Client: What is the starting design, and how does it sit?

Consultant: It is a helical minibinder against glutaredoxin from Mycoplasmatota. No design here has been made or tested; structures and binding effects alike are predictions.

Client: The sequences are these.

Target: MSKLYMLTKPNCPNCSKLKLYLKTALHDQYKDDITIIDKEENYDLFFKMVKQHMVLALPVLIKDDDVLIDVSPQKVKAFLEKYTKKANE

Starting binder: GAKEIKKELKALLKELKKSKDKDLSKIKKKFKKFYKKILKDPKLTKEEIAKKVRDFFLDIDSEDVIKLMNSKRKKQLKKLMKAVKKDD

The predicted pose of the binder on its target:
């Protein structure tokens, strides 16, 4: 099963908003499903992913060839539900 | 190469200058400044320019990038990013 990635950077308000949404509104239920790749913490893998997926904005969610750049709450929830299987909660 | 990326940068700036879309005004201003910076240093390699192009988009407000991606200028943006990827 391929991983679901979130690319981030430091000093990124939209990255912080997404992380807060995942922790609070989504009750951290996707914590173990998301692999976070931060620009400063893992520079080489970060830019490999940026190049491969032609990422132009952060934060971004990536599953295989599917790239979600518009990370509104509704779209994020739909993206995670599409690529993960969670019991009814 | 470097010349191909610079060609596509100039083309995107031209498209942004033609646009009357107020949603693109912020990115147009920043992109013009960025383009002038690239031209100011003629010794930049293709790899350095490609990295600077990626950094430019990743460092600006994602809302402005999304507006560009949803605009009529997205075709020229795609040409630029193909040139950046090819020369990487």
């Amino acid at each position: 099963m391929s991983k679901l990635y979130m690319l981030t950077k430091p000093n990124c308000p939209n990255c912080s908003k997404l992380k807060l949404y995942l922790k609070t509104a989504l009750h951290d239920q996707y914590k173990d499903d998301i692999t976070i790749i931060d620009k400063e913490e893992n520079y080489d893998l970060f830019f490999k992913m940026v190049k491969q997926h032609m990422v132009l904005a952060l934060p971004v969610l990536i599953k295989d060839d599917d790239v979600l750049i518009d990370v509104s709450p509704q779209k994020v929830k739909a993206f995670l539900e599409k690529y993960t299987k969670k019991a009814n909660e | 190469g470097a010349k191909e990326i610079k060609k596509e940068l100039k083309a995107l700036l031209k498209e942004l200058k033609k646009s009357k879309d107020k949603d693109l005004s912020k990115i147009k201003k920043k992109f013009k400044k960025f383009y002038k910076k690239i031209l100011k240093d003629p010794k930049l390699t293709k790899e350095e320019i490609a990295k600077k192009v990626r950094d430019f988009f990743l460092d600006i407000d994602s809302e402005d990038v999304i507006k560009l991606m949803n605009s009529k200028r997205k075709k020229q943006l795609k040409k630029l990013m193909k040139a950046v990827k090819k020369d990487d």

Where do they meet?

Consultant: The binder's third helix lays L58 against the target's F46, F47, V50 and loop residues V55 to L58. Its fourth and fifth helices also cover target L56, while binder D55 and D59 pair with target K39.

Client: What do the binder mutations K26R, D55N and M81L do? K26 has no steady partner, D55 holds that salt bridge, and M81 touches target L56.

Consultant: The predicted effect is neutral, so the start remains the reference, the best design so far. N55 loses the bridge while L81 adds target M54, possibly offsetting it.

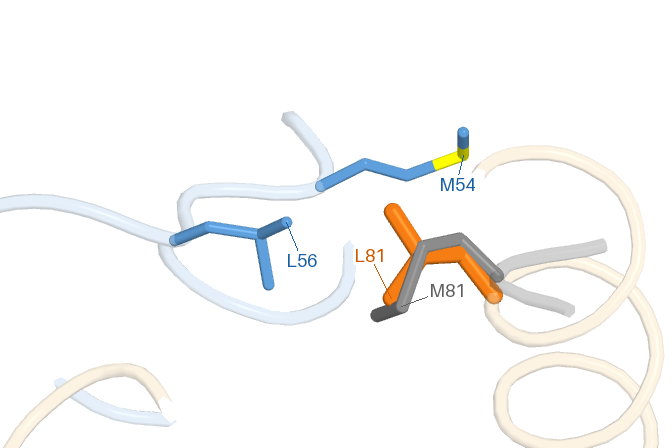
M81L beside target M54 and L56, with the old side chain gray, the new orange and the target blue. Only one of the repeated predictions is pictured each time, with dashes for its possible hydrogen bonds; the text counts only contacts that most of the models share.

Client: And V65A, I66V and K85I? The originals rest on target L56 and A57, I69, and M54, respectively.

Consultant: This mutant ranks worse, with no reliable pose. Trimming the fourth helix's hydrophobic side chains may cost packing, but K85I could also be responsible.

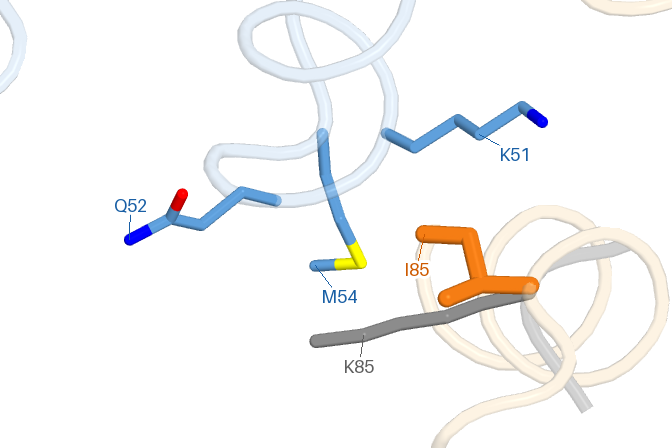
K85I overlaid on the earlier pose, near target K51, Q52 and M54.

Client: What about R54F, S62K and I66K? R54 leans on target K51, S62 hydrogen-bonds to target N14, and I66 touches target I69.

Consultant: They are predicted to strengthen binding and become the reference. F54 spreads over target F47, V50, K51, M54 and L56. K62 reaches target A57 and the backbone of P59 and I69, while K66 has no steady partner. An aromatic ring plausibly suits that largely hydrophobic patch, though the credit is shared.

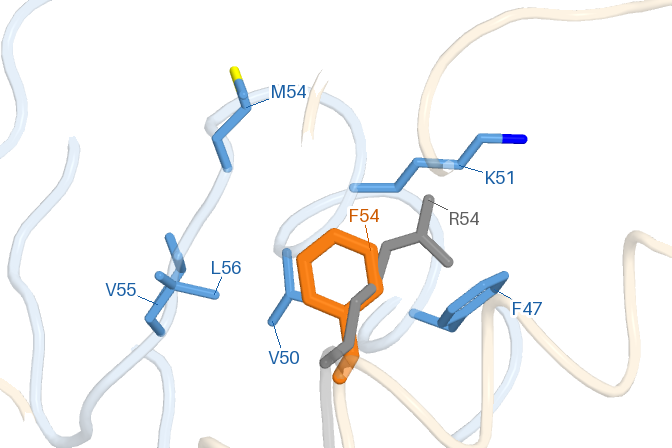
R54F among target F47, V50, K51, M54, V55 and L56.

Client: Suppose F54Y and K62R alter that ring and that backbone-binding lysine?

Consultant: The predicted effect is negative. Y54 keeps the packing and hydrogen-bonds to target K51's backbone; R62 adds a bond to target L58's backbone but stops packing against I69. These contacts don't clearly explain the decline.

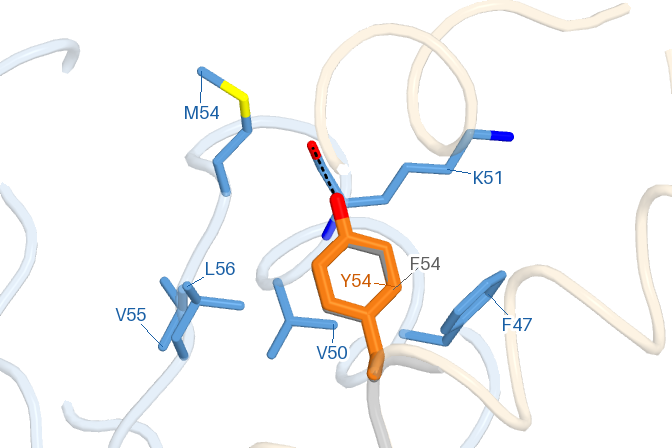
F54Y with target F47, V50, K51, M54, V55 and L56.

Client: How about K51D, D55N and M81L? In the reference, binder K51 lies on target Y43 and F47, D55 pairs with target K39, and M81 covers target M54 and L56.

Consultant: Together they are predicted to diminish binding. D51 gains a salt bridge to target K51, and L81 keeps the same partners. N55 touches target F47 but only hydrogen-bonds to K39, so the lost charge pair may matter.

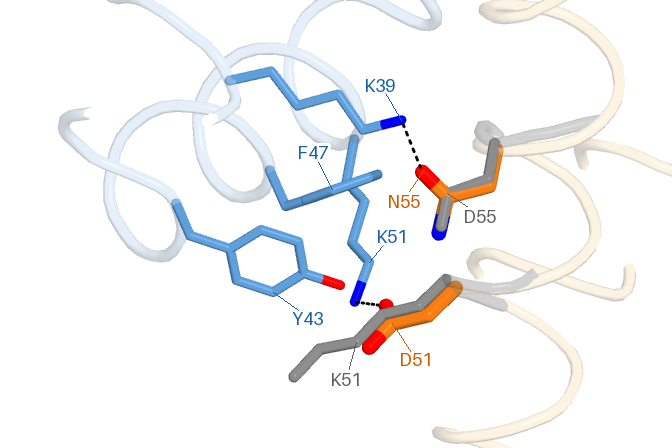
K51D and D55N near target K39, Y43, F47 and K51.

Client: And F54Y with D55N, changing the ring on the hydrophobic patch and target K39's partner?

Consultant: That ranks worse. Y54 misses target M54, N55 again trades the salt bridge for a hydrogen bond, and binder E47 loses its bridge to target K51. Poorer charge pairing may contribute, although D55N was tolerated in the first mutant.

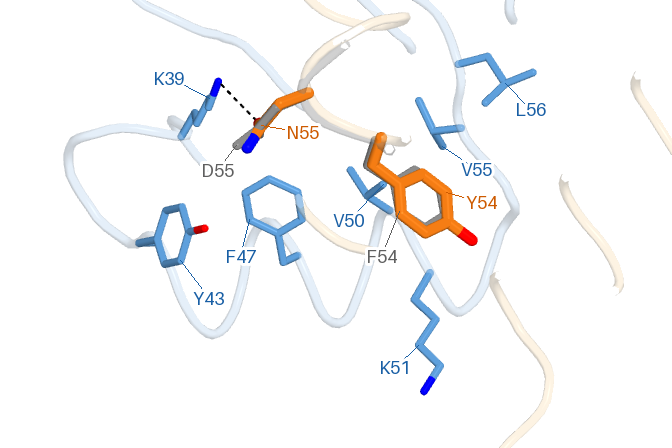
F54Y and D55N with target K39, Y43, F47, V50, K51, V55 and L56.

Client: What if F54Y comes with M81L and K82R? M81 covers target M54 and L56, and K82 grazes that methionine.

Consultant: The predicted effect is positive, making this the reference. Y54 extends the ring's contacts to target V55, while L81 and R82 keep their predecessors' partners. Tyrosine also appears in mutants that rank worse, so its value probably depends on its neighbors.

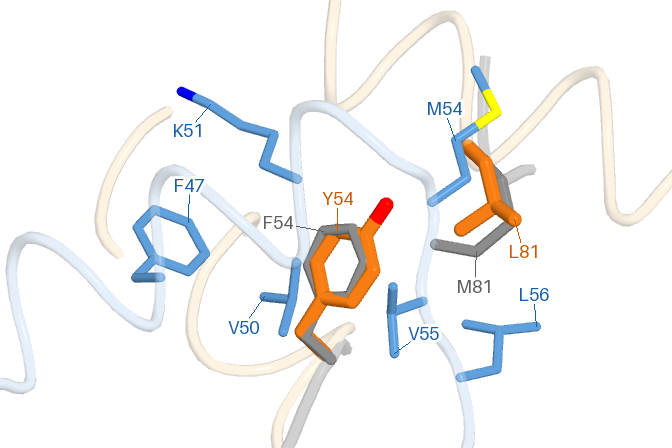
F54Y and M81L against target F47, V50, K51, M54, V55 and L56.

Client: What happens with F57I and D59W? F57 sits on target L56, and D59 now pairs with target K9.

Consultant: They are predicted to weaken binding greatly. I57 still touches target L56, but W59 only brushes K9, and binder Y54 loses target V55 and L56. Both the missing salt bridge and the disturbed packing could be costly.

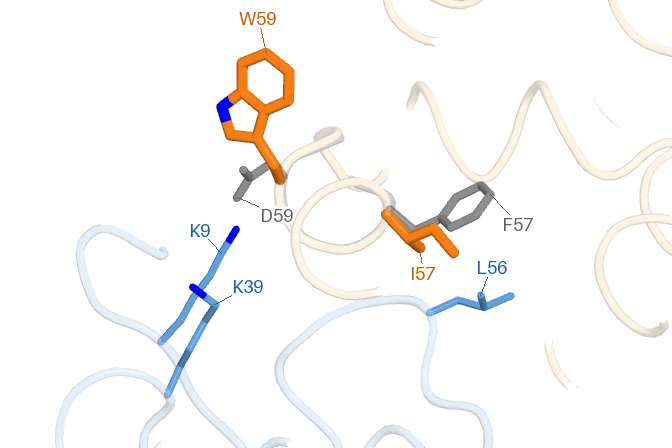
F57I and D59W near target K9, K39 and L56.

Client: Then A50G and K51D? A50 skims target F47, and binder K51 lies on target Y43 and F47.

Consultant: This pair ranks better and is carried forward. G50 makes little contact, D51 bridges to target K51 while retaining F47, and binder D55 now packs against F47 too. Unlike the earlier K51D mutant, this one keeps D55, so having both acids may suit the target's lysines.

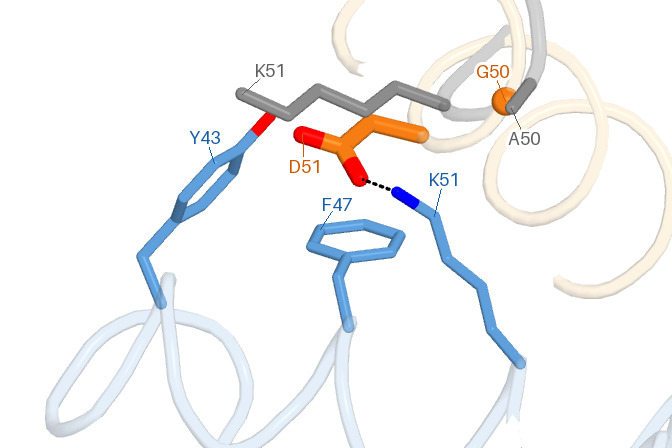
K51D and A50G beside target Y43, F47 and K51.

Client: Consider Y54R, L81I and K85Y. Y54 covers the hydrophobic patch, L81 touches target M54 and L56, and K85 bonds to target Q52's backbone.

Consultant: The predicted effect is strongly negative, and no dependable pose emerges. Arginine probably covers the patch poorly, as in the starting design, but the other mutations may contribute.

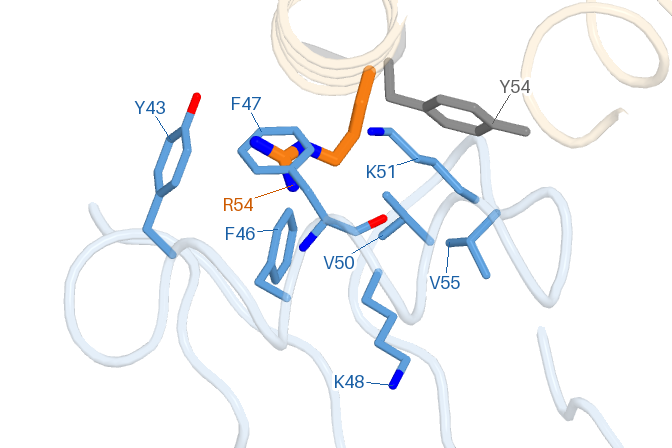
Y54R overlaid on the earlier pose, with target Y43, F46, F47, K48, V50, K51 and V55.

Client: What of E47K and V84I? Both originals contact target K51, E47 through a salt bridge and a backbone hydrogen bond, V84 by packing.

Consultant: They are predicted to boost binding and give the new reference. K47 keeps the backbone bond and pairs with target D44, I84 stays on target K51, and binder R82 settles against target M54. With binder D51 already serving the lysine, position 47 may be better spent on an acidic partner.

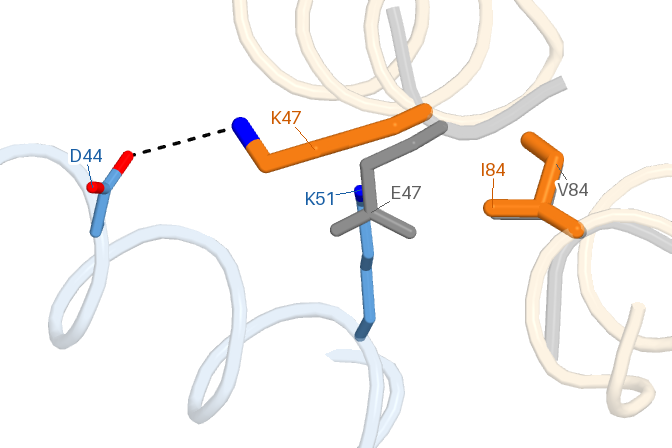
E47K and V84I near target D44 and K51.

Client: And A2V, K47D and D51K? A2 has no steady contact, while the others pair with target D44 and K51, respectively.

Consultant: The mutant ranks worse. The bridges swap, binder D47 taking target K51 and binder K51 taking target D44, and V2 stays uninvolved. Elsewhere hydrogen bonds appear, but binder D55, D59 and V65 lose target F47, K9 and L56, respectively. Placement of the charges seems to matter.

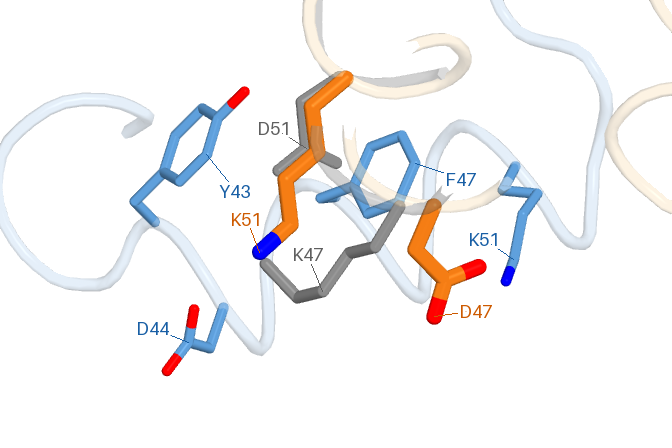
D51K and K47D with target Y43, D44, F47 and K51.

Client: How do D55E, L58Y and K85R fare? D55 contacts target K39 and F47, and K85 holds target Q52. Binder L58 packs against target F46 and L56 to L58, with a backbone bond to K9.

Consultant: The predicted effect is neutral, and the reference stays. E55 keeps its partners, Y58 adds target V50 and V55, and R85 adds target K51 and M54. However, the backbone bond to target K9 and binder D59's bridge to it disappear, perhaps cancelling the gains.

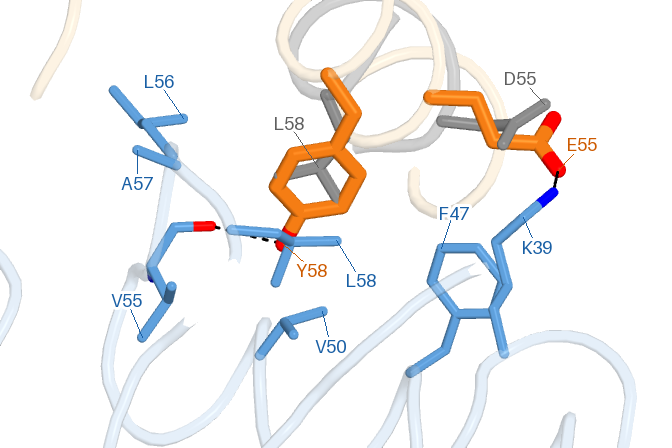
L58Y and D55E among target K39, F47, V50, V55, L56, A57 and L58.

Client: What about L58G and I84W, replacing that central leucine and the isoleucine on target K51?

Consultant: This ranks far worse, and its placement is uncertain. Glycine would leave the hydrophobic contact empty and can destabilize a helix, while tryptophan may crowd the edge.

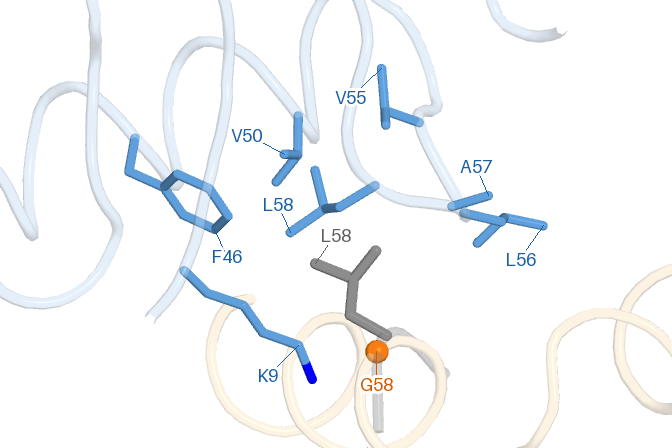
L58G overlaid on the earlier pose, facing target K9, F46, V50, V55, L56, A57 and L58.

Client: And L58M with K85L, changing the same leucine and the lysine on target Q52?

Consultant: They are predicted to diminish binding sharply, again without a trustworthy pose. Methionine is hydrophobic but more flexible, and leucine's side chain cannot hydrogen-bond to target Q52. Either could matter.

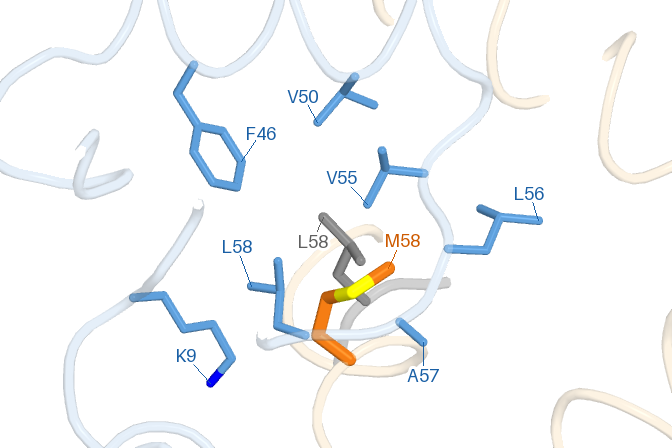
L58M with target K9, F46, V50, V55, L56, A57 and L58.

Client: What do K47F, G50A and D59Q do? K47 and D59 pair with target D44 and K9, and G50 grazes target K51.

Consultant: The mutant ranks far worse. F47 on the binder finds no steady partner, A50 and Q59 make only glancing contact, and binder V65, R82 and I84 lose their packing. Removing the salt bridges probably loosens the whole arrangement.

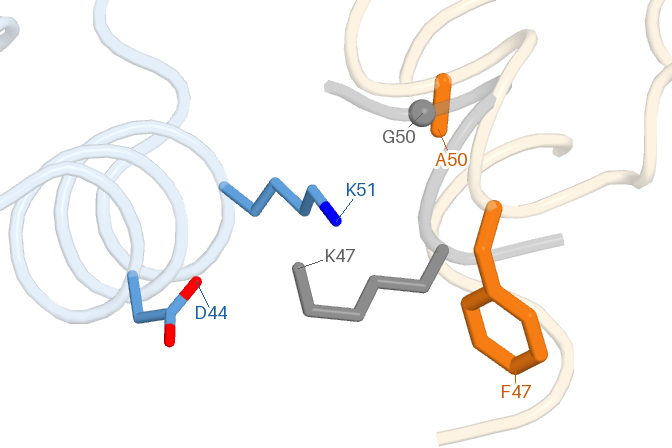
K47F and G50A near target D44 and K51.

Client: Which design is best overall?

Consultant: The reference that gained E47K and V84I. It ranks far better than the start, has a confidently predicted interface, and also carries A50G, K51D, R54Y, S62K, I66K, M81L and K82R.

Its sequence: GAKEIKKELKALLKELKKSKDKDLSKIKKKFKKFYKKILKDPKLTKKEIGDKVYDFFLDIDKEDVKKLMNSKRKKQLKKLLRAIKKDD

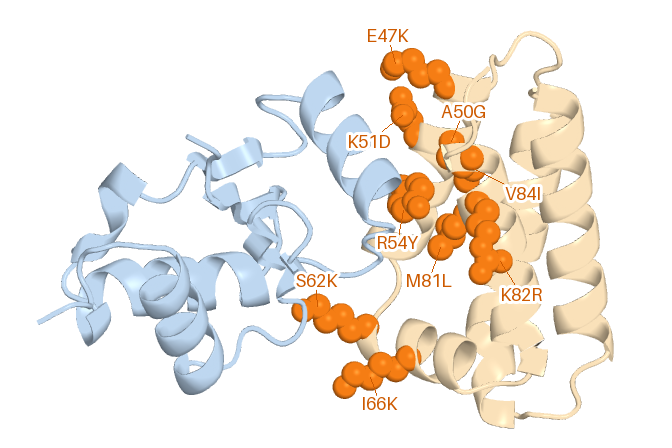
The final complex, with the target pale blue, the binder pale orange and side chains differing from the start as orange spheres.

Client: So what does this target want from a binder?

Consultant: The predictions favor a hydrophobic center: an aromatic ring at binder position 54 over target F47, V50 and the M54 to L56 stretch, and leucine at 58, where tyrosine is tolerated in one combination. Binder F57, V65 and L81 surround target L56.

Around that, they favor matched charges: binder K47 for target D44, and acids at binder 51, 55 and 59 for target K51, K39 and K9. At the edges, binder K62 rests on target A57, I84 on target K51, and a long basic side chain at 85 reaches target Q52's backbone.

They disfavor shrinking the central side chains, returning arginine to 54, neutralizing 59, swapping the charges at 47 and 51, or making 85 hydrophobic. Since the mutations come in groups, each preference is an inference.